# Mutations in a helical minibinder against Dscam2

The starting design was a 64-residue minibinder that laid two helices across the strands and neighbouring loops of its target, the Down syndrome cell adhesion molecule-like protein Dscam2 from Chelicerata. All structures and binding outcomes here were computed, and none was measured experimentally.

Target sequence: MFFCDYSIFLNLIILWKFYSIDSAVAPKIKPFYFSKSIHEGQREQVICSAITGDLPLTFMWKKDGVAFENFHDITLVSNELFSVLVIVSIKAENVGNYTCILKNAFGTDTYTASLVMKGNQK

Starting design: EKLKEREIDALRDAINRLIDQLNSGDVDEDDEDHIRYIIYQIEQMLRDNYGGYPDFRYAARAAA

This is the structural model for those sequences.
């Protein structure tokens, strides 16, 4: 029996390569930014998502280095592909650095966006 | 799974922001594909919440 001849073996290698497409990709966050001119009371949002990275993805948010799931007037909506952060009415306490931490089995990425109220403080 | 009103509002705002990015003309081709994919995923979340076809003012008009 020649099931192990080169023809069958090559077909298994080719199928193995297709199923073994390198999917060990650590996540990479798509850069996001808050609006440049933010006023008190304004509604604002950002979206954390991955340019690359194998599923499933896990999202975590920190403000000024402190993890949170629900913060005062901050709504998070996530699935396995993205996480939306919405601030319904911006207050002075919302000013700061917001970090998205994106994780899969192969690595972690972080990205920080700054929320500032400027250009209208005068 | 059912979305709360706050989450629905957040997803509607997200779609509108993403459409604005597409209409800005400052987005390269790879970023356009990424943005359209996120819009599609948001529409799927909204559709699943309403058991079918979503009826939203903010549905992606430029990305569809």
């Amino acid at each position: 029996m020649f099931f192990c001849d080169y023809s069958i073996f090559l077909n298994l290698i080719i199928l193995w390569k297709f199923y073994s497409i390198d999917s060990a990709v650590a996540p990479k966050i798509k850069p996001f930014y808050f609006s440049k001119s933010i006023h008190e009371g304004q509604r604002e949002q950002v979206i954390c998502s991955a340019i690359t990275g194998d599923l499933p993805l896990t999202f975590m948010w920190k403000k000024d280095g402190v993890a949170f799931e629900n913060f005062h007037d901050i709504t998070l909506v996530s699935n396995e592909l993205f996480s939306v952060l919405v601030i319904v009415s911006i207050k002075a306490e919302n000013v700061g650095n917001y970090t998205c931490i994106l994780k899969n089995a192969f690595g972690t990425d972080t990205y920080t966006a700054s929320l500032v109220m400027k250009g209208n403080q005068k | 799974e059912k979305l709360k009103e706050r989450e629905i509002d957040a997803l509607r705002d997200a779609i509108n922001r993403l459409i604005d990015q597409l209409n800005s003309g400052d987005v390269d081709e790879d970023d356009e594909d990424h943005i359209r994919y996120i819009i599609y995923q948001i529409e799927q979340m909204l559709r699943d919440n309403y058991g079918g076809y979503p009826d939203f003012r903010y549905a992606a008009r430029a990305a569809a």

On binder helix 1, A10, L11, A14 and L18 covered the target's hydrophobic I47, V77, F82, V84 and V86, while binder D13 and R17 formed salt bridges with target R43 and E44. On helix 2, H34 hydrogen-bonded to target S49, and I38, Q41, I42 and M45 gathered around target F82. Each mutant was made from the best design so far, the incumbent, and compared with it.

## L11H, D13S, A14M and D31E

In the model, L to H at position 11, D to S at 13, A to M at 14 and D to E at 31 rendered the binder far less sticky. No reliable pose emerged. Placing polar histidine against target V77 and F82 and removing the salt bridge to target R43 were both plausible costs.

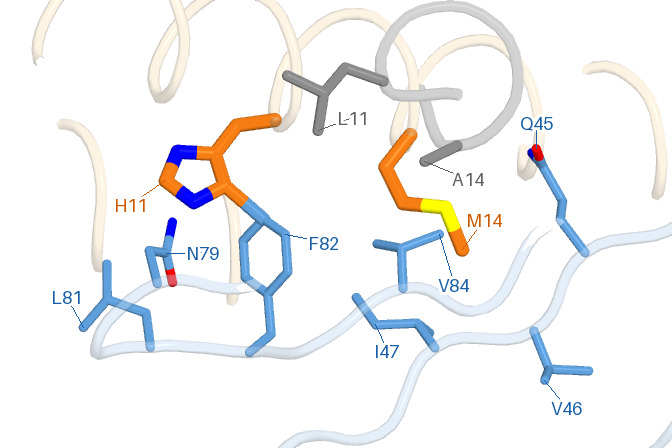
Positions 14 (A to M) and 11 (L to H) near target I47, F82 and V84, with old side chains gray, new ones orange and target residues blue. The close-ups each come from a single predicted structure, whose polar contacts are dashed; some don't hold up in repeat predictions, and the text doesn't count them.

## A14W, Q41W, I42A and M45A

With A to W at position 14, Q to W at 41, I to A at 42 and M to A at 45 included, the binder was predicted to fall far short of the incumbent. Its placement was uncertain. The alanines probably uncovered target F82, while the tryptophans may have crowded the interface.

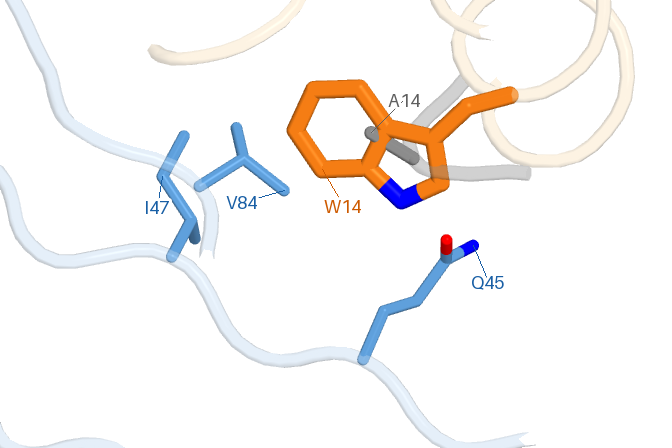
A to W at position 14, beside target Q45, I47 and V84.

## H34Y

With H to Y at position 34, computed binding came out weaker than the incumbent's. The histidine had touched target K30 and hydrogen-bonded to S49. The mutant lacked a dependable pose, so contacts could not explain the loss.

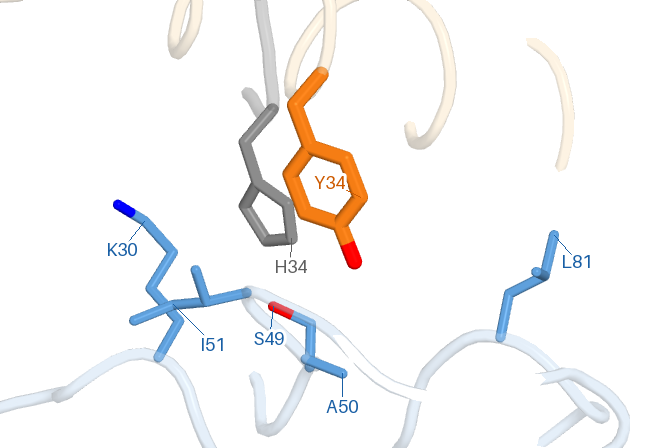
H to Y at position 34, near target K30, S49, A50 and I51.

## I42V

Once I to V at position 42 was introduced, the modelled interaction weakened. Valine is one carbon smaller and may have reached target F82 less well, though no trustworthy pose confirmed this.

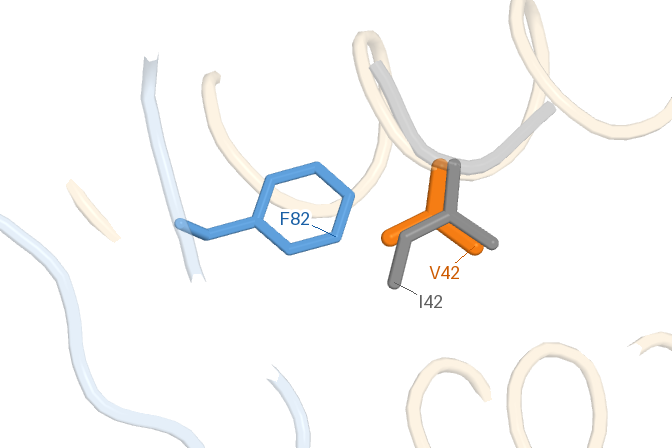
I to V at position 42, beside target F82.

## E7K, A14S, D31F and H34I

E to K at position 7, A to S at 14, D to F at 31 and H to I at 34 made predicted binding far weaker, leaving the pose unresolved. Losing an acid beside target K30 and the side-chain hydrogen bond to S49 may have contributed.

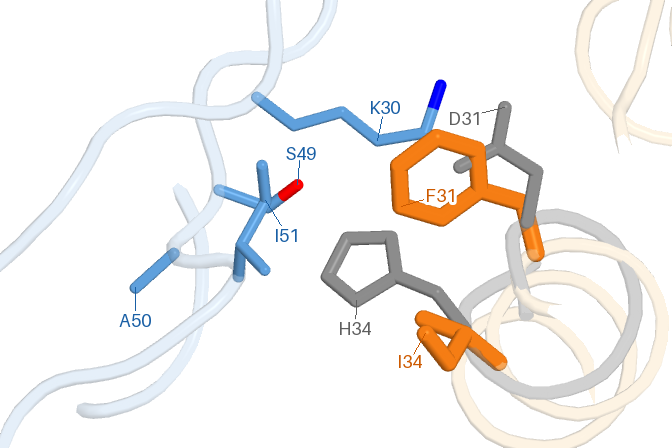
Positions 34 (H to I) and 31 (D to F) near target K30 and S49, with the mutant overlaid on the earlier pose.

## R6Y, D26E, D28S and M45F

R to Y at position 6, D to E at 26, D to S at 28 and M to F at 45 gave a far better predicted binder. It became the incumbent, carrying all four mutations forward.

Where arginine had simply rested on target T75, binder Y6 hydrogen-bonded to it and reached target V86 and V88. Binder F45 kept methionine's contacts with target N79 and F82 and added V77. Binder loop positions 26 and 28 made no lasting contact, so aromatic rings covering the target's valines were the likeliest explanation, although no mutation was isolated. Nearby, binder L11 traded target V77 for V84, and binder A14 lost its contact with V84 and its backbone hydrogen bond to target Q45.

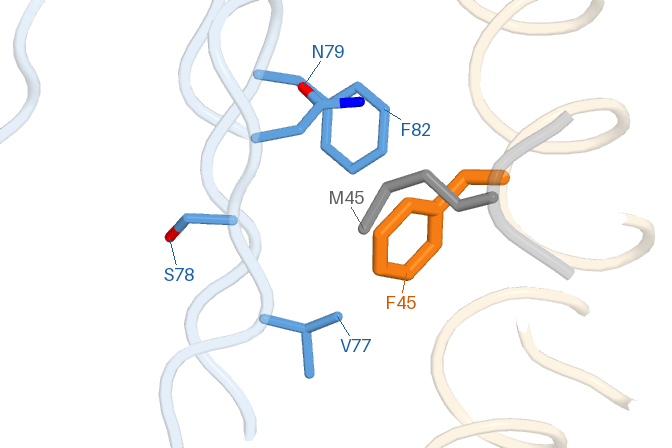
M to F at position 45, near target V77, N79 and F82.

## L3D, D9E, L11M and Q21M

L to D at position 3, D to E at 9, L to M at 11 and Q to M at 21 left the modelled binder far less sticky, with no credible pose. Binder L3 and D9 had only grazed the target. Likelier causes were altered packing of position 11 on target V84, or loss of the hydrogen bond that binder Q21 made to target K30 in the incumbent.

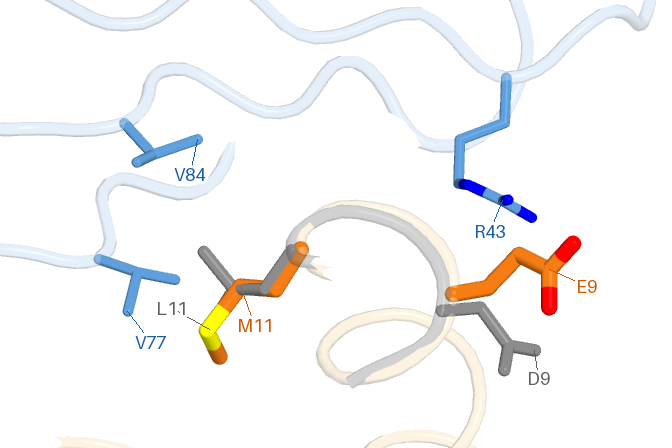
Positions 11 (L to M) and 9 (D to E) near target R43, V77 and V84, with the mutant overlaid on the earlier pose.

## E7R, A14L, R17M and Q41F

Carrying E to R at position 7, A to L at 14, R to M at 17 and Q to F at 41, the binder was expected to underperform the incumbent badly. It could not be placed reliably. One probable cost was that methionine could not replace arginine's salt bridge to target E44 or its hydrogen bond to the Q45 backbone.

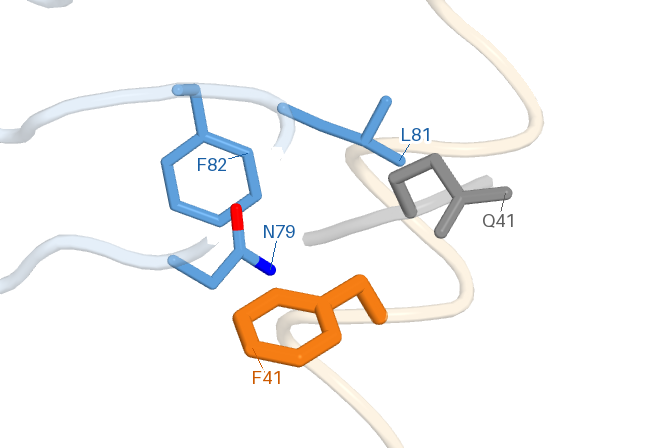
Q to F at position 41, near target N79, L81 and F82.

## A10W, Q41V and I42W

With A to W at position 10, Q to V at 41 and I to W at 42, predicted binding came out far weaker, and the pose was uncertain. Binder A10 had sat against target Q45 and V86, and binder I42 against F82, perhaps too snugly to admit tryptophans.

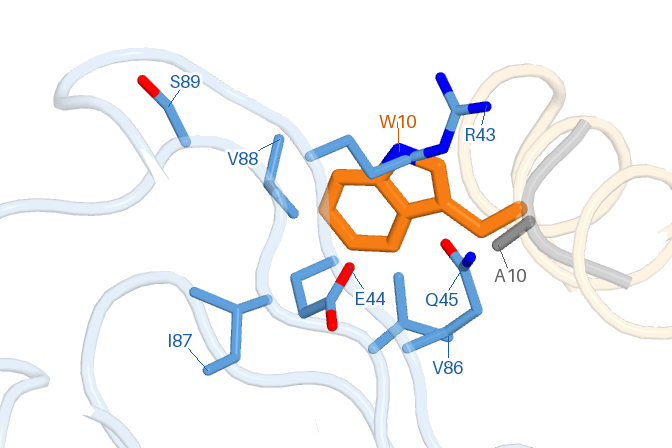
A to W at position 10 near target R43, Q45 and V86, with the mutant overlaid on the earlier pose.

## H34Y, Y37W and I38L

Once H to Y at position 34, Y to W at 37 and I to L at 38 were introduced, the computed interaction strengthened, and this mutant became the incumbent.

Binder Y34 kept the contacts histidine had by then, lying against target K30, A50 and I51 and hydrogen-bonding to S49 and the A50 backbone. Binder W37 settled on target L81, which tyrosine had only brushed, and L38 added target I47 and F82 to its contact with S49. Target I47 also gained binder I42 while losing A14 and L18, and binder R17 gained a hydrogen bond to target S35. Fuller hydrophobic packing by helix 2 plausibly explained the gain. Tyrosine at 34 had hurt the starting design, so its effect may have depended on its surroundings.

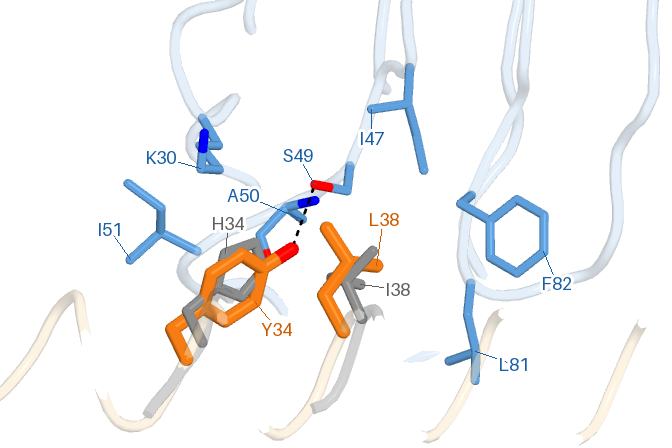
Positions 34 (H to Y) and 38 (I to L), near target K30, I47, S49 and F82.

## F45Y

F to Y at position 45 made modelled binding far weaker. The ring still met target N79 and F82 but lost V77, suggesting that the added hydroxyl suited this largely hydrophobic spot poorly. Farther off, binder A10 lost target Q45 and V86, and binder R17 lost its bond to S35.

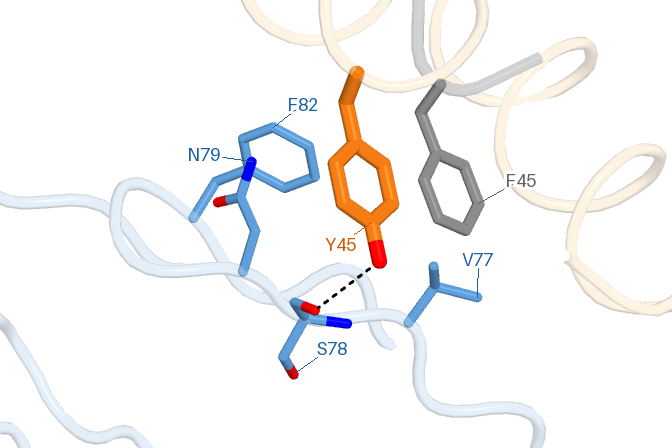
F to Y at position 45, near target V77, N79 and F82.

## Y6R, A10G and F45K

Y to R at position 6, A to G at 10 and F to K at 45 produced a far worse predicted binder with no convincing pose. Charged side chains replaced the rings covering the target's valines, and glycine tends to destabilize helices, so any of the three could have hurt.

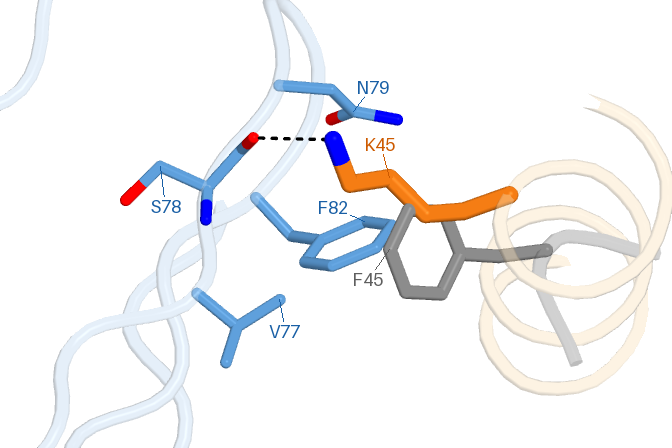
F to K at position 45, near target V77, N79 and F82.

## A14V

In the prediction, A to V at position 14 rendered the binder stickier, making this mutant the incumbent. Alanine had been only skimming target Q45, whereas valine pressed against both Q45 and I47. The modest extra bulk apparently filled a gap, outweighing the loss of binder R17's hydrogen bond to target S35.

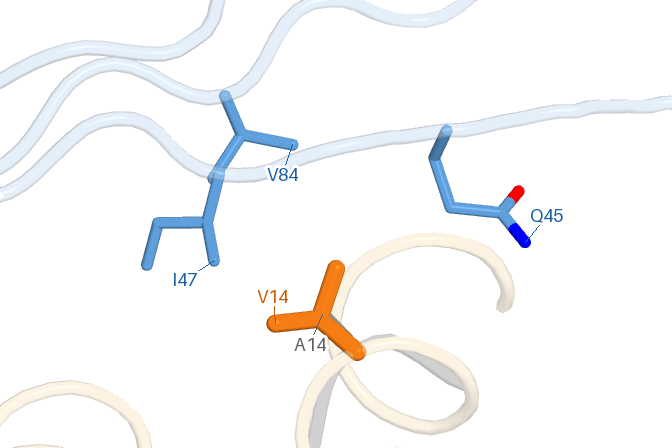
A to V at position 14, beside target Q45, I47 and V84.

## L3I, A10E, Y34H and Q41M

With L to I at position 3, A to E at 10, Y to H at 34 and Q to M at 41 included, the binder was predicted to trail the incumbent by a wide margin. Binder E10 formed a salt bridge with target R43 in place of alanine's packing on Q45 and V86. Binder Y6 lost target V86 and V88, and position 34 lost target A50 and I51. The new salt bridge and other added contacts seemingly could not repay those losses.

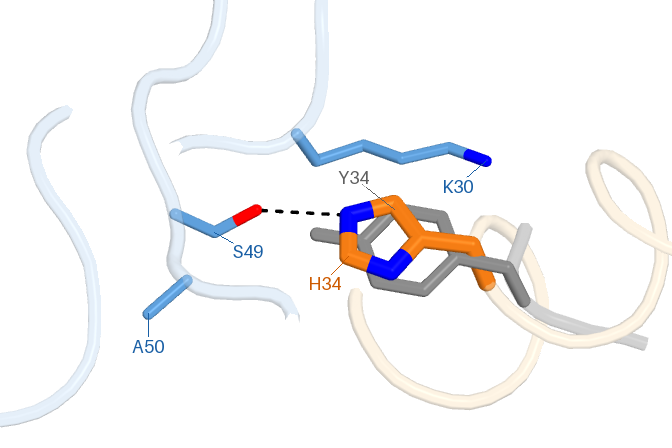
Y to H at position 34 near target K30, S49 and A50, with the old binder overlaid on the new pose.

## E7M, N23H and D33R

With E to M at position 7, N to H at 23 and D to R at 33, computed binding came out far weaker. Positions 23 and 33 had no stable target contact before or after. Position 7 moved from target V77 to T75 and V86, possibly displacing binder Y6, which lost its T75 hydrogen bond and its V86 contact.

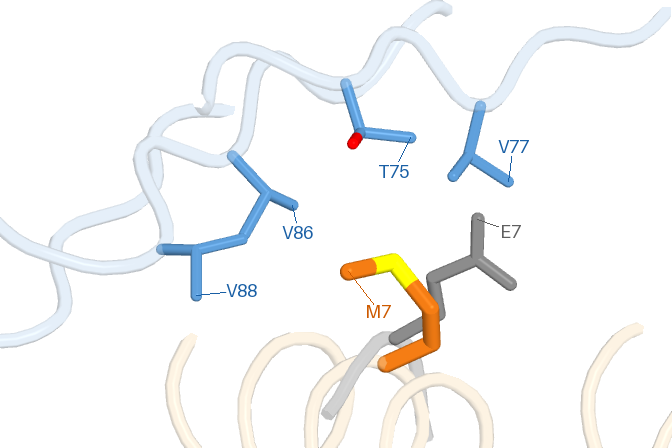
E to M at position 7, near target T75, V77, V86 and V88.

## K2E, Y6F, Q21E and A59V

After K to E at position 2, Y to F at 6, Q to E at 21 and A to V at 59 were introduced, the predicted interaction persisted about unaltered, and the incumbent stayed. Binder F6 lay against target T75, V86 and V88 without the hydrogen bond, while E21 turned a hydrogen bond with target K30 into a salt bridge. Positions 2 and 59 stayed off the interface. Either tyrosine's hydroxyl mattered little, or other changes offset its loss.

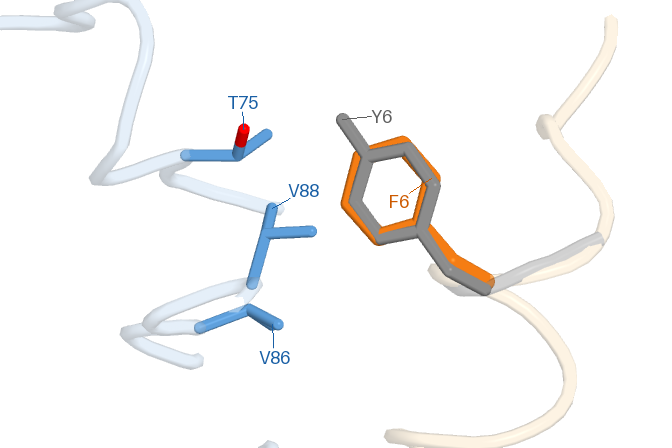
Y to F at position 6, near target T75, V86 and V88.

## E7M

E to M at position 7 alone made predicted binding far weaker. The side chain again left target V77 for T75 and V86, and binder Y6 again lost its hydrogen bond to T75. Methionine may have competed with the neighbouring ring, or glutamate's charge may itself have been useful.

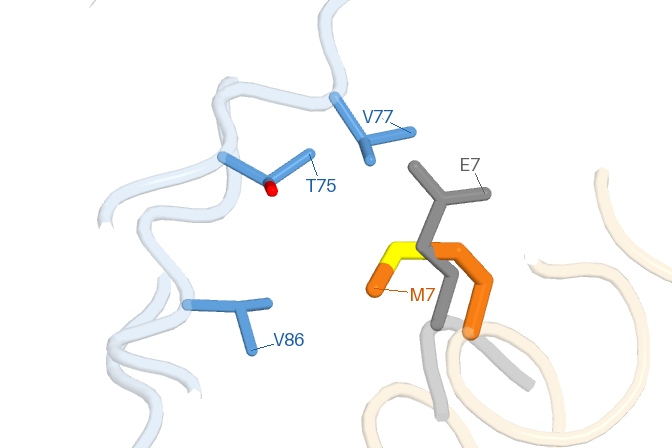
E to M at position 7, near target T75, V77 and V86.

## Y6F, E7M and I42V

Y to F at position 6, E to M at 7 and I to V at 42 yielded a worse binder in the model. Here M7 stayed on target V77, perhaps explaining why the loss was smaller than with methionine alone. However, binder F6 exchanged target T75 for R43, and V42 no longer reached target I47.

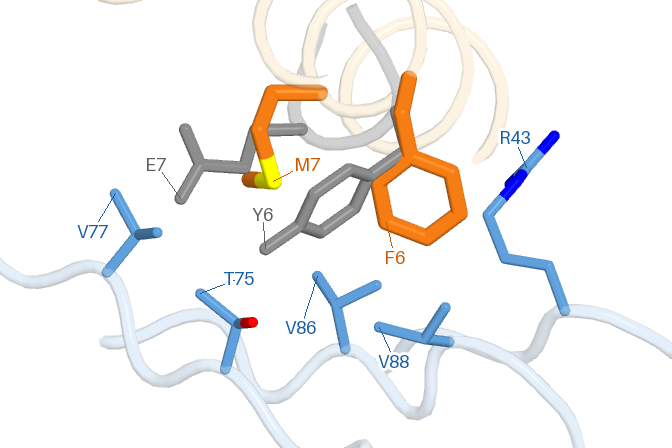
Positions 6 (Y to F) and 7 (E to M), near target R43, T75, V77 and V86.

## Q21E, I42V and F56S

Q to E at position 21, I to V at 42 and F to S at 56 left the modelled binder about as sticky as the incumbent, which was retained. Binder V42 kept target F82 but lost I47, and position 56 made no steady contact. The salt bridge from binder E21 to target K30 may have compensated, or valine may have cost less in this background.

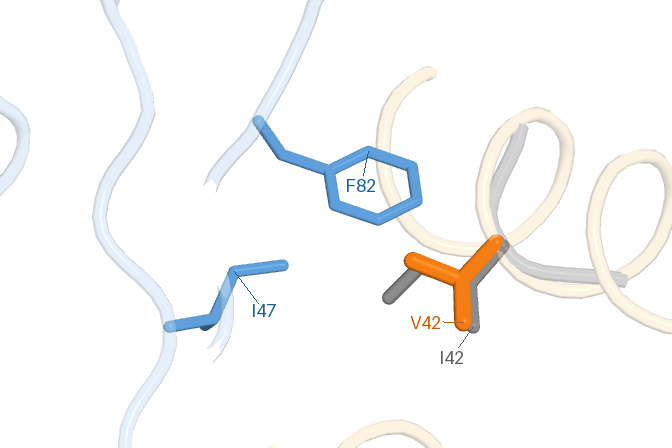
I to V at position 42, beside target I47 and F82.

## The final design and the target's preferences

The best design was the incumbent established by A to V at position 14, and it was predicted to bind far better than the start, with a confidently modelled interface. Its new residues were Y6, V14, E26, S28, Y34, W37, L38 and F45.

Final design: EKLKEYEIDALRDVINRLIDQLNSGEVSEDDEDYIRWLIYQIEQFLRDNYGGYPDFRYAARAAA

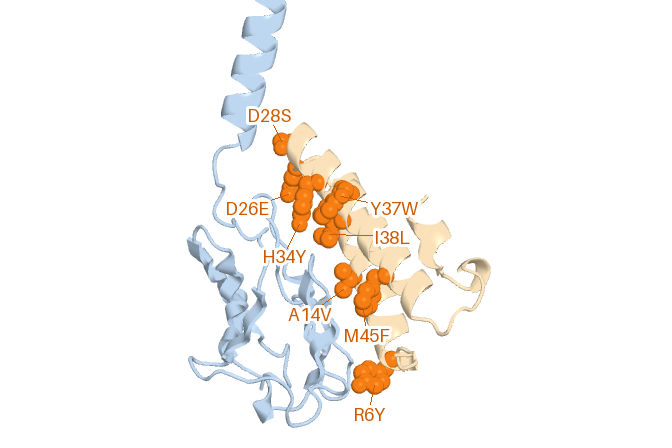
The final complex, with the target pale blue, the binder pale orange and side chains that differ from the start as orange spheres.

The predictions favored closely fitted hydrophobic cover for the target's strands. That meant an aromatic ring at binder position 6 over target V86 and V88, valine at 14 against Q45 and I47, and phenylalanine at 45 across V77, N79 and F82. On helix 2, they favored Y34, W37 and L38 as a set, with I42 touching target I47 and F82. Around this core, the best design kept binder D13, R17 and Q21 paired with target R43, E44 and K30, although none was tested alone.

The clearest things to avoid were tyrosine at binder position 45 and methionine in place of E7, each of which sharply weakened predicted binding by itself. Less certainly, because the evidence came from combined mutations, the predictions favored keeping a small alanine at 10 and leucine at 11, and avoiding anything larger than valine at 14.